Researcher: The binder covers a patch of strands and loops on ureidoglycolate lyase from Gammaproteobacteria, mixing hydrophobic and polar side chains.

The target is: MEGENGAVGLSIFHNLLPTLMPFKIEMLERHPLGSQSFVPLARQKILIVVALPLDQQHPHEQQISAFISNGQQSIIYHQGVWHHPLITLEANSDFLVIDRIGEGQNCDIYMLSQPVLVVEPCV

The starting nanobody, numbered sequentially along its chain, is: EVQLVESGGGQVETGGSLRLSCQASGSISSLYMMAWFRQRPGKEREFVATIYLYNGSTTYGSSVKGRFTISRDNAKSTVYLQMNSLKPEDTAVYYCYALQNANSSWGQGTQVTVSS

The predicted pose of the binder on its target:
Amino acid sequence: MEGENGAVGLSIFHNLLPTLMPFKIEMLERHPLGSQSFVPLARQKILIVVALPLDQQHPHEQQISAFISNGQQSIIYHQGVWHHPLITLEANSDFLVIDRIGEGQNCDIYMLSQPVLVVEPCV
Amino acid sequence: EVQLVESGGGQVETGGSLRLSCQASGSISSLYMMAWFRQRPGKEREFVATIYLYNGSTTYGSSVKGRFTISRDNAKSTVYLQMNSLKPEDTAVYYCYALQNANSSWGQGTQVTVSS
């Protein structure tokens, strides 16, 4: 939680339908004013997609990585980390979201120059 | 697949106001976000405003903050963009965007023209 007018927000994020692999992503986001955590409420696996920075303003589109959690982990995106919003692999997935609420611009959205194919990560 | 239909574009004089609407298809109980982008003549598509539907948070591009307001009507599955104090540089095609999981959906766009 960053900034004088920021507070911790608690929300439930629900996805009804699973995402089937392989799939394409078209965007990334980051939250420059605070971290964001996702806590699975029923041991759901999470697909994590992150990108290394190219510079202070842009992600590196050639440095995108994907991981799958083991169902017993929560994730934390550190402040300013480029990532794809939560992608769920199981139906009726519920997550506790812990992030900053408050004044200020806490979202940068970057549309990828080309869609990126995400295949099942190696075991 | 979410389908998006924009409306409310048109021509207006500098200093005027317009309200854009974007209606999403079907009943969507939890989208991650909906947003507006625009493409000005000769420019790449740029971010205008977003609303995160799970917590109601909003964010604006620097060039529109304080003049534009994004809002929603959950019962109608619709997101609005209220545009006030319009300037000629706001002339663009405005696109509605929605995200659920990995699925990005775009509307076909609505033209906004701000005359001097």

Modeller: All structures and binding effects here are computed, not measured. The baseline is the best design so far.

Researcher: Binder Y32 in CDR1 packs on target F13 and P85 and hydrogen-bonds to E29. In CDR3, Q100 has no steady contact, while N101 bonds to target N15, L17, T19 and T88. How do Y32V, Q100N and N101T change binding?

Modeller: They erode predicted binding sharply. V32 keeps only target F13, and T101 only N15 and T19. Either loss could matter.

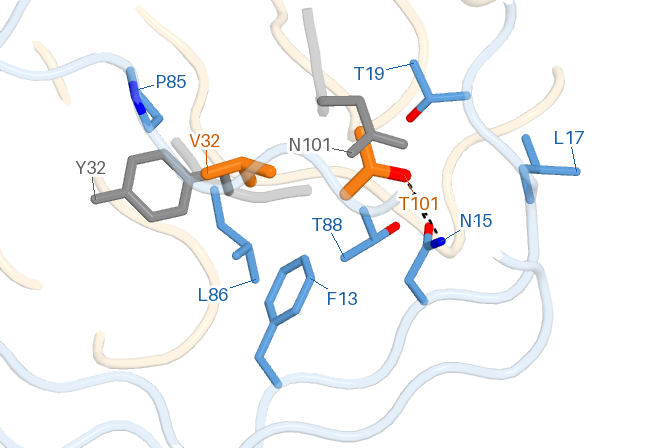
N101T and Y32V near target F13, N15 and T19, with old side chains gray, new ones orange and target residues blue. Throughout, dashed lines are the polar contacts of just the one model drawn; the text counts only contacts that most of the models share.

Researcher: Consider M33A in CDR1 with T59Q in CDR2. M33 grazes target M27 and I109; T59 rests on Q105 and C107. Does binding rise, fall or hold?

Modeller: It is predicted to fall. Q59 trades target Q105 for N106, and A33 loses contact, perhaps leaving a gap.

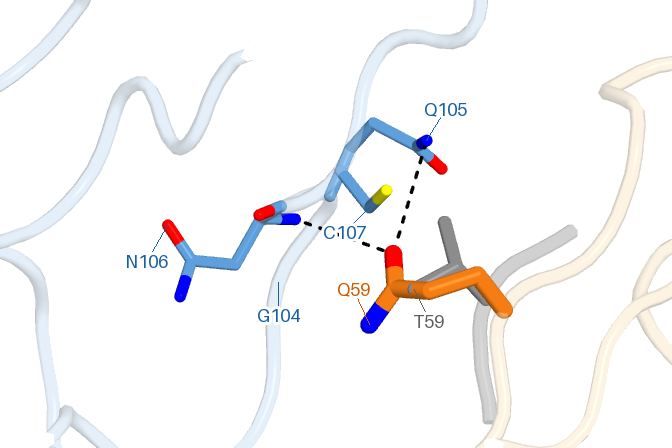
T59Q beside target Q105, N106 and C107.

Researcher: Binder A102 in CDR3 sits against target F23 and I87. Would M33K, N101T and A102I be preferred over the baseline?

Modeller: No, the baseline is predicted to bind far better. The variant has no reliable placement, so contacts can't explain why.

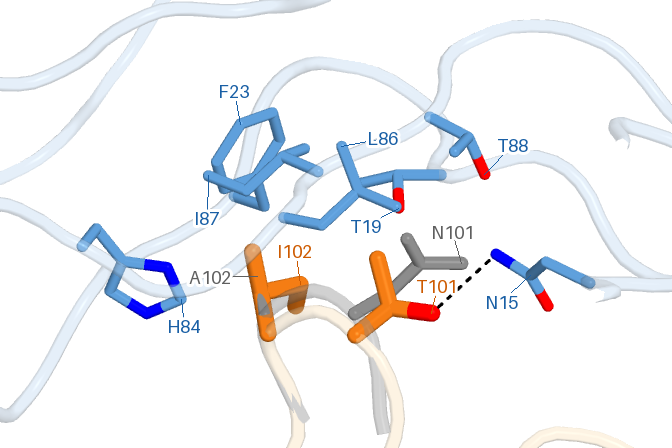
N101T and A102I near target T19, F23 and I87.

Researcher: What does N101G do, removing that hydrogen-bonding side chain?

Modeller: It boosts predicted binding and becomes the baseline. G101 only skims the target, but binder Q100 gains target L17, and binder Y32 bonds to target Q36. Glycine may let the loop settle more comfortably.

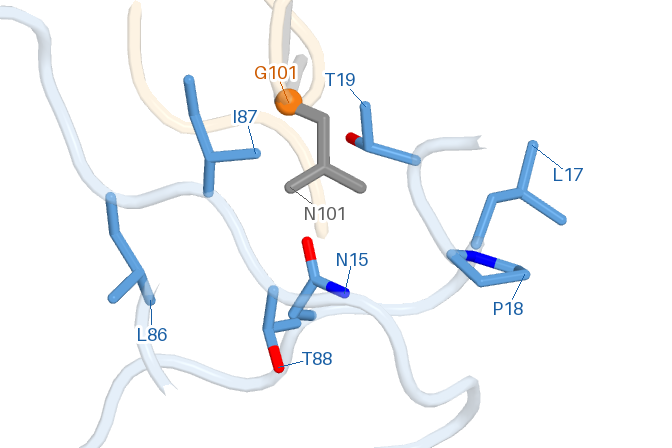
N101G near target L17, T19 and I87.

Researcher: Take Y32V, M33L and G101S, replacing the tyrosine on target E29 and Q36 and two lightly touching residues. Up, down or level?

Modeller: Far down, in the predictions. S101 bonds to target T19, but V32 loses both of tyrosine's hydrogen bonds, a plausible cost.

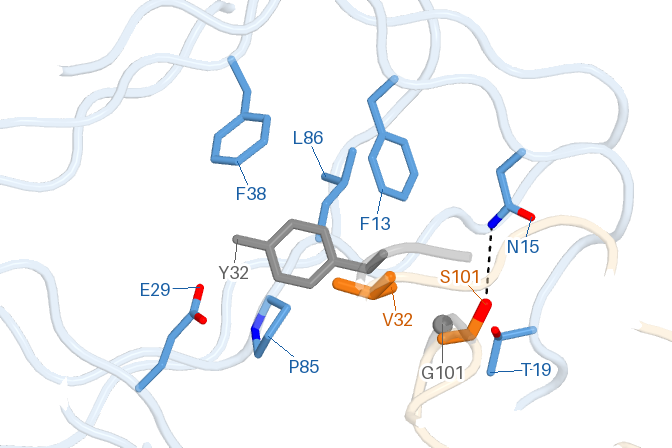
Y32V and G101S near target F13, T19 and E29.

Researcher: In CDR3, A102 touches target F23 and S104 touches E26. Would A102N with S104F be preferable?

Modeller: No, the baseline's predicted binding is better. N102 adds a bond to target T19, but the new contacts with target L17 and Q36 disappear. Extra bulk may displace the loop.

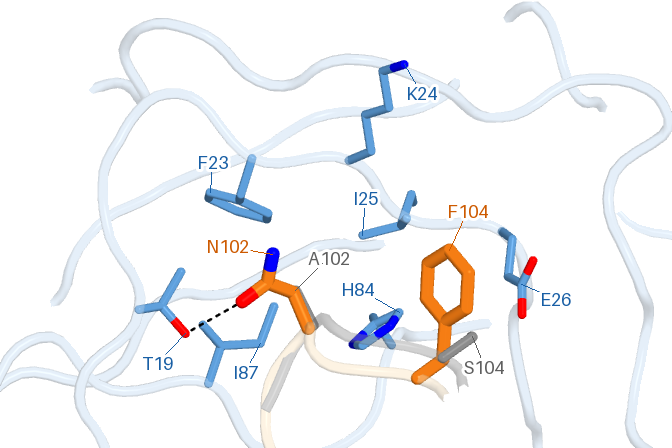
A102N and S104F near target T19, F23 and E26.

Researcher: S30 in CDR1 brushes target F13, H14 and L16, and Y97 in CDR3 brushes M27 and M111. What do S30G, Y97F and S104D do?

Modeller: They weaken modelled binding. F97 loses contact, and D104 puts a negative charge beside target E26, which probably repels it.

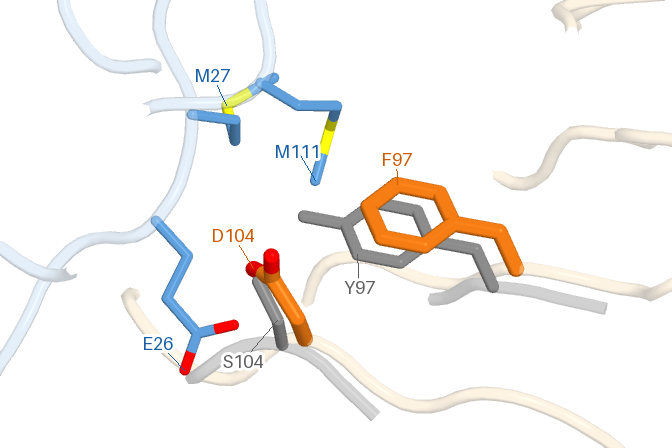
S104D and Y97F near target E26, M27 and M111.

Researcher: Consider S30N alone, at that light contact. Is binding raised, lowered or preserved?

Modeller: Lowered, by prediction. N30 bonds to the backbone of target L16 and L17, but binder Q100 loses L17 and binder Y32 loses target Q36. The loops may compete for space.

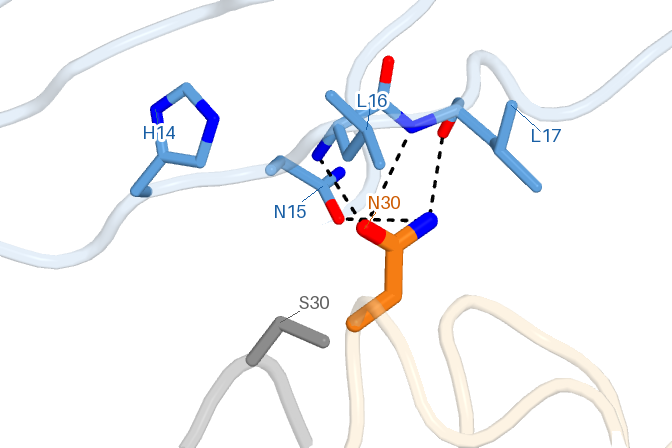
S30N beside target N15, L16 and L17.

Researcher: In CDR2, Y52 bonds to target E29 and packs on C107, while L53 has no steady contact. Would S30N, Y52K and L53G beat the baseline?

Modeller: Yes, this design is predicted to bind better and is carried forward. K52 forms a salt bridge with target E29, and N30 now bonds to target H14's backbone. Charge pairing is a likely contributor, though it isn't isolated.

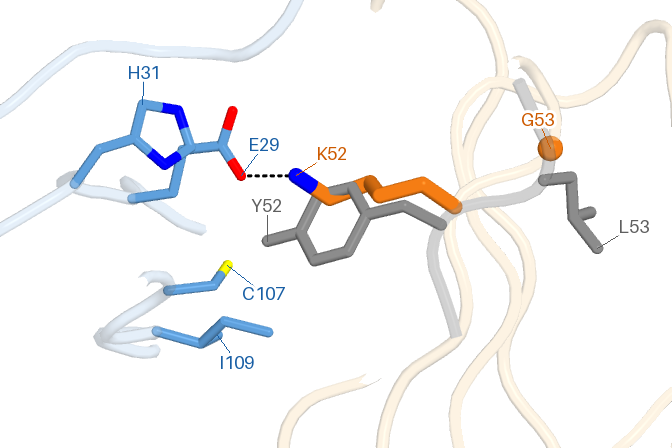
Y52K and L53G near target E29 and C107.

Researcher: Y32 now bonds to target E29 and Q36 and packs on F38 and P85; S104 just grazes E26. How does Y32I with S104A affect binding?

Modeller: It improves computed binding, giving a new baseline. I32 nestles against hydrophobic target F13, P85 and L86. With binder K52 serving target E29, tyrosine's hydroxyl may be dispensable, unlike in the valine designs. S104A could also contribute.

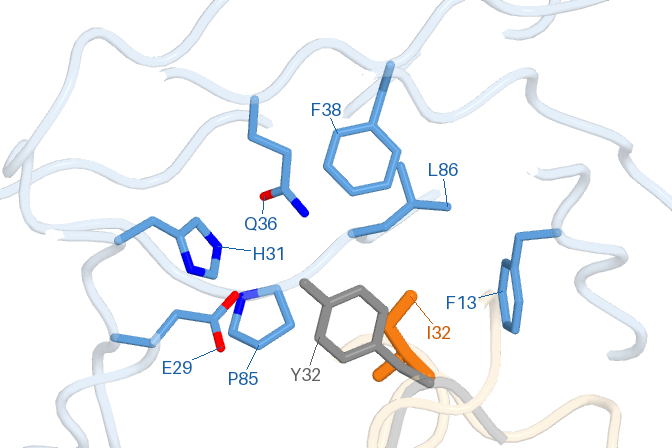
Y32I near target F13, P85 and L86.

Researcher: S29 in CDR1 skims target F13. Y54 in CDR2 packs on target F13 and V97 and bonds to Q36. Which way do S29E and Y54K move binding?

Modeller: Steeply down, as modelled. E29 on the binder finds no partner, and K54 only grazes target I12. Losing the ring probably matters.

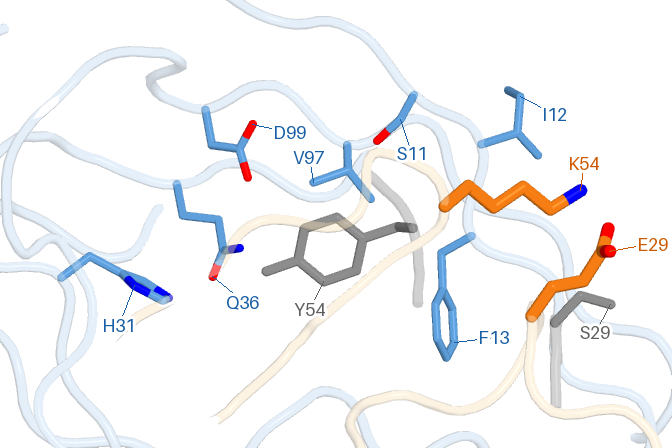
Y54K and S29E near target F13, Q36 and V97.

Researcher: L31 in CDR1 brushes target F13, and T59 lies on Q105 and C107. A102 packs on target F23 and I87, its backbone bonding to T19. Would L31M, T59Y and A102E be favored?

Modeller: No, predicted binding is weaker. Y59 loses target Q105, and E102 loses I87 and the backbone bond. Glutamate may suit that greasy spot poorly.

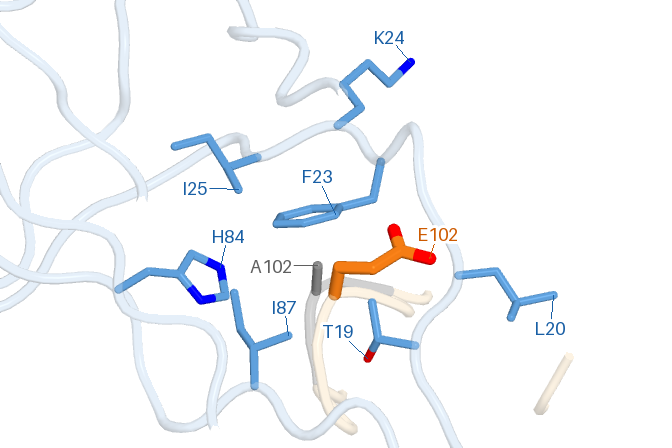
A102E near target T19, F23 and I87.

Researcher: N30 contacts target H14 and L16, and L99 in CDR3 packs on H84 and P85. What comes of N30Y, L99V and A102L?

Modeller: Predicted binding drops sharply. No dependable pose emerges, so the cause is unclear.

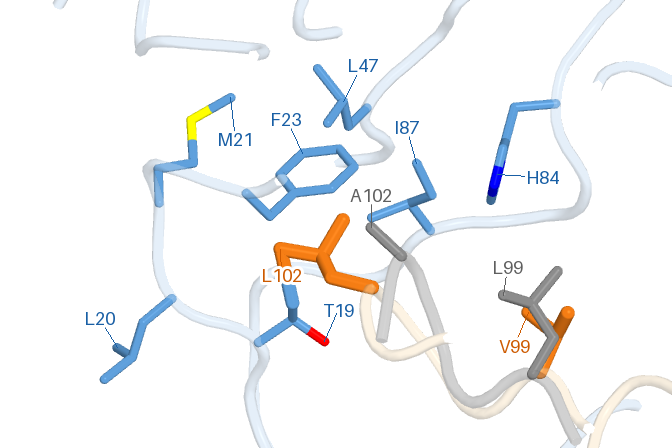
A102L and L99V near target F23, H84 and I87.

Researcher: Consider Y97Q, L99Y and A102G, with Y97 lightly touching target E26 and M27. Does binding gain, lose or hold?

Modeller: It loses in the predictions. Y99 swaps target P85 for M27. G102 keeps the bond to target T19 but leaves F23 and I87, suggesting alanine's methyl is useful.

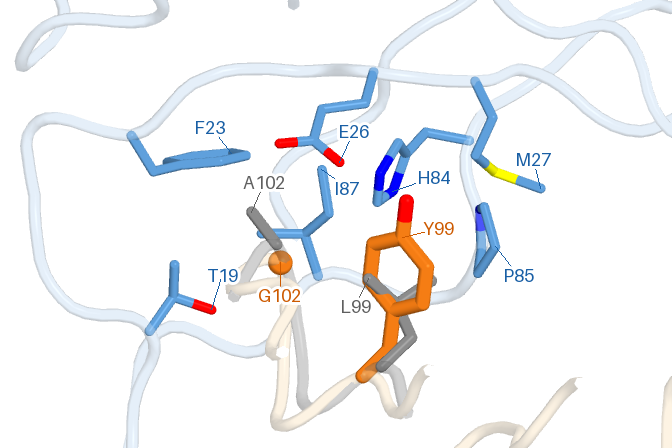
A102G and L99Y near target F23, P85 and I87.

Researcher: G101 skims target T19, H84, L86 and I87. Would N30I with G101R be preferred?

Modeller: No, the baseline is expected to bind much better. I30 loses the bond to target H14. R101 reaches target L17 and T19, apparently pushing binder Q100 and L99 off target L17 and H84.

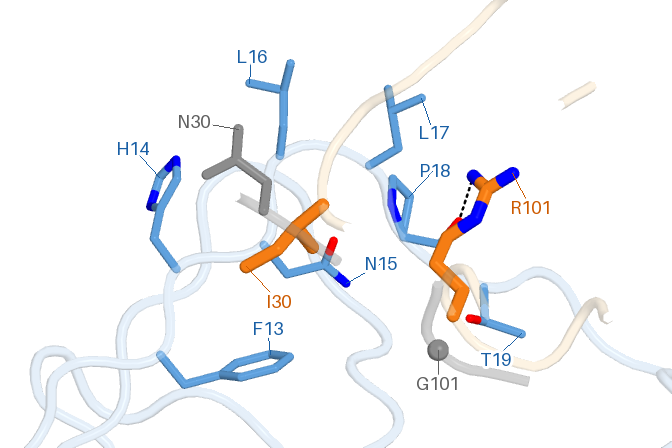
G101R and N30I near target H14, L17 and T19.

Researcher: What does A102Q alone do, where alanine meets target F23 and I87?

Modeller: It reduces predicted binding. Q102 bonds to target T19 and keeps F23 but loses I87. A small nonpolar side chain seems to fit better.

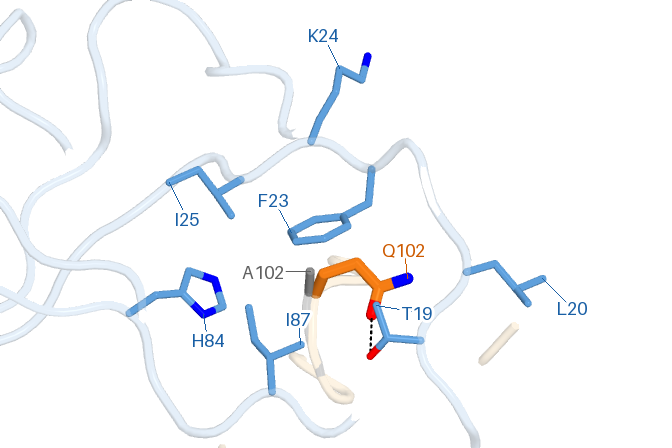
A102Q near target T19, F23 and I87.

Researcher: Take Y54K alone, replacing the ring on target F13 and V97. Higher, lower or unchanged?

Modeller: Predicted binding is much lower. K54 bonds to target S11 but gives up F13, V97 and Q36. Lysine evidently can't replace tyrosine's flat surface and hydroxyl.

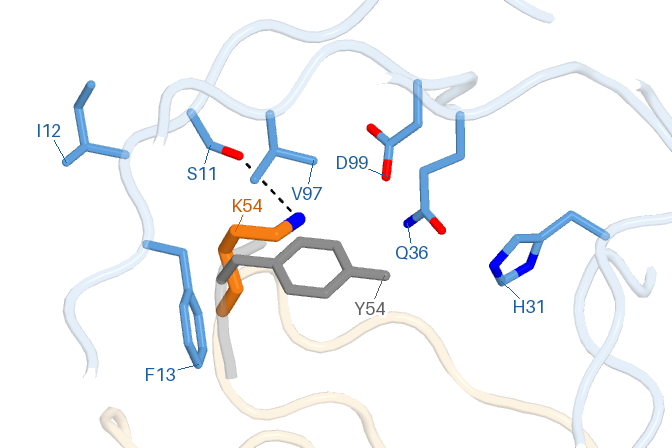
Y54K near target S11, F13 and V97.

Researcher: Would T59I and G101P be better, changing the threonine on target Q105 and C107 and the lightly touching glycine?

Modeller: No, the baseline is far ahead in predicted binding. I59 keeps only target C107. P101 reaches target N15 and T19, while binder N30 loses its contacts. Proline's rigidity may distort the fit.

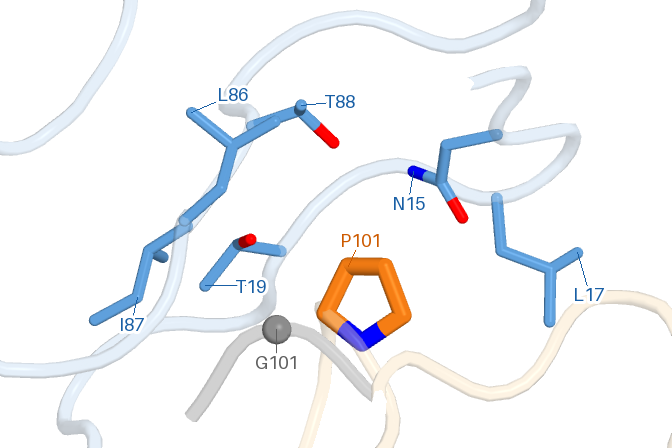
G101P near target N15, L17 and T19.

Researcher: Which design is best overall?

Modeller: The one carrying S30N, Y32I, Y52K, L53G, N101G and S104A. Its modelled interface is confident, and it is predicted to bind far better than the start.

Its sequence is: EVQLVESGGGQVETGGSLRLSCQASGSISNLIMMAWFRQRPGKEREFVATIKGYNGSTTYGSSVKGRFTISRDNAKSTVYLQMNSLKPEDTAVYYCYALQGANASWGQGTQVTVSS

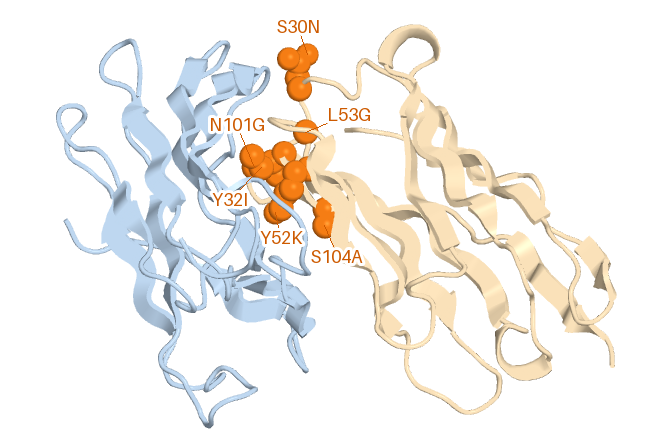
The final complex, with target pale blue, binder pale orange and changed side chains as orange spheres.

Researcher: What does this target want from a binder?

Modeller: The predictions favor tyrosine at binder 54 against target F13, V97 and Q36, glycine at binder 101, and alanine at binder 102 against target F23 and I87. Single edits support those choices.

Less directly, they favor binder K52 paired with target E29, alongside binder I32 on the hydrophobic patch around target P85. Binder N30 appears in an improvement only together with K52 and G53. Binder L99 and T59 are worth keeping, and framework F37, F47 and W106, never edited, cover target I109 and M111.

They disfavor lysine at binder 54 and, more tentatively, bulk at 101 or 102 and an acid beside target E26. Extra hydrogen bonds often fail to pay when neighboring packing is lost.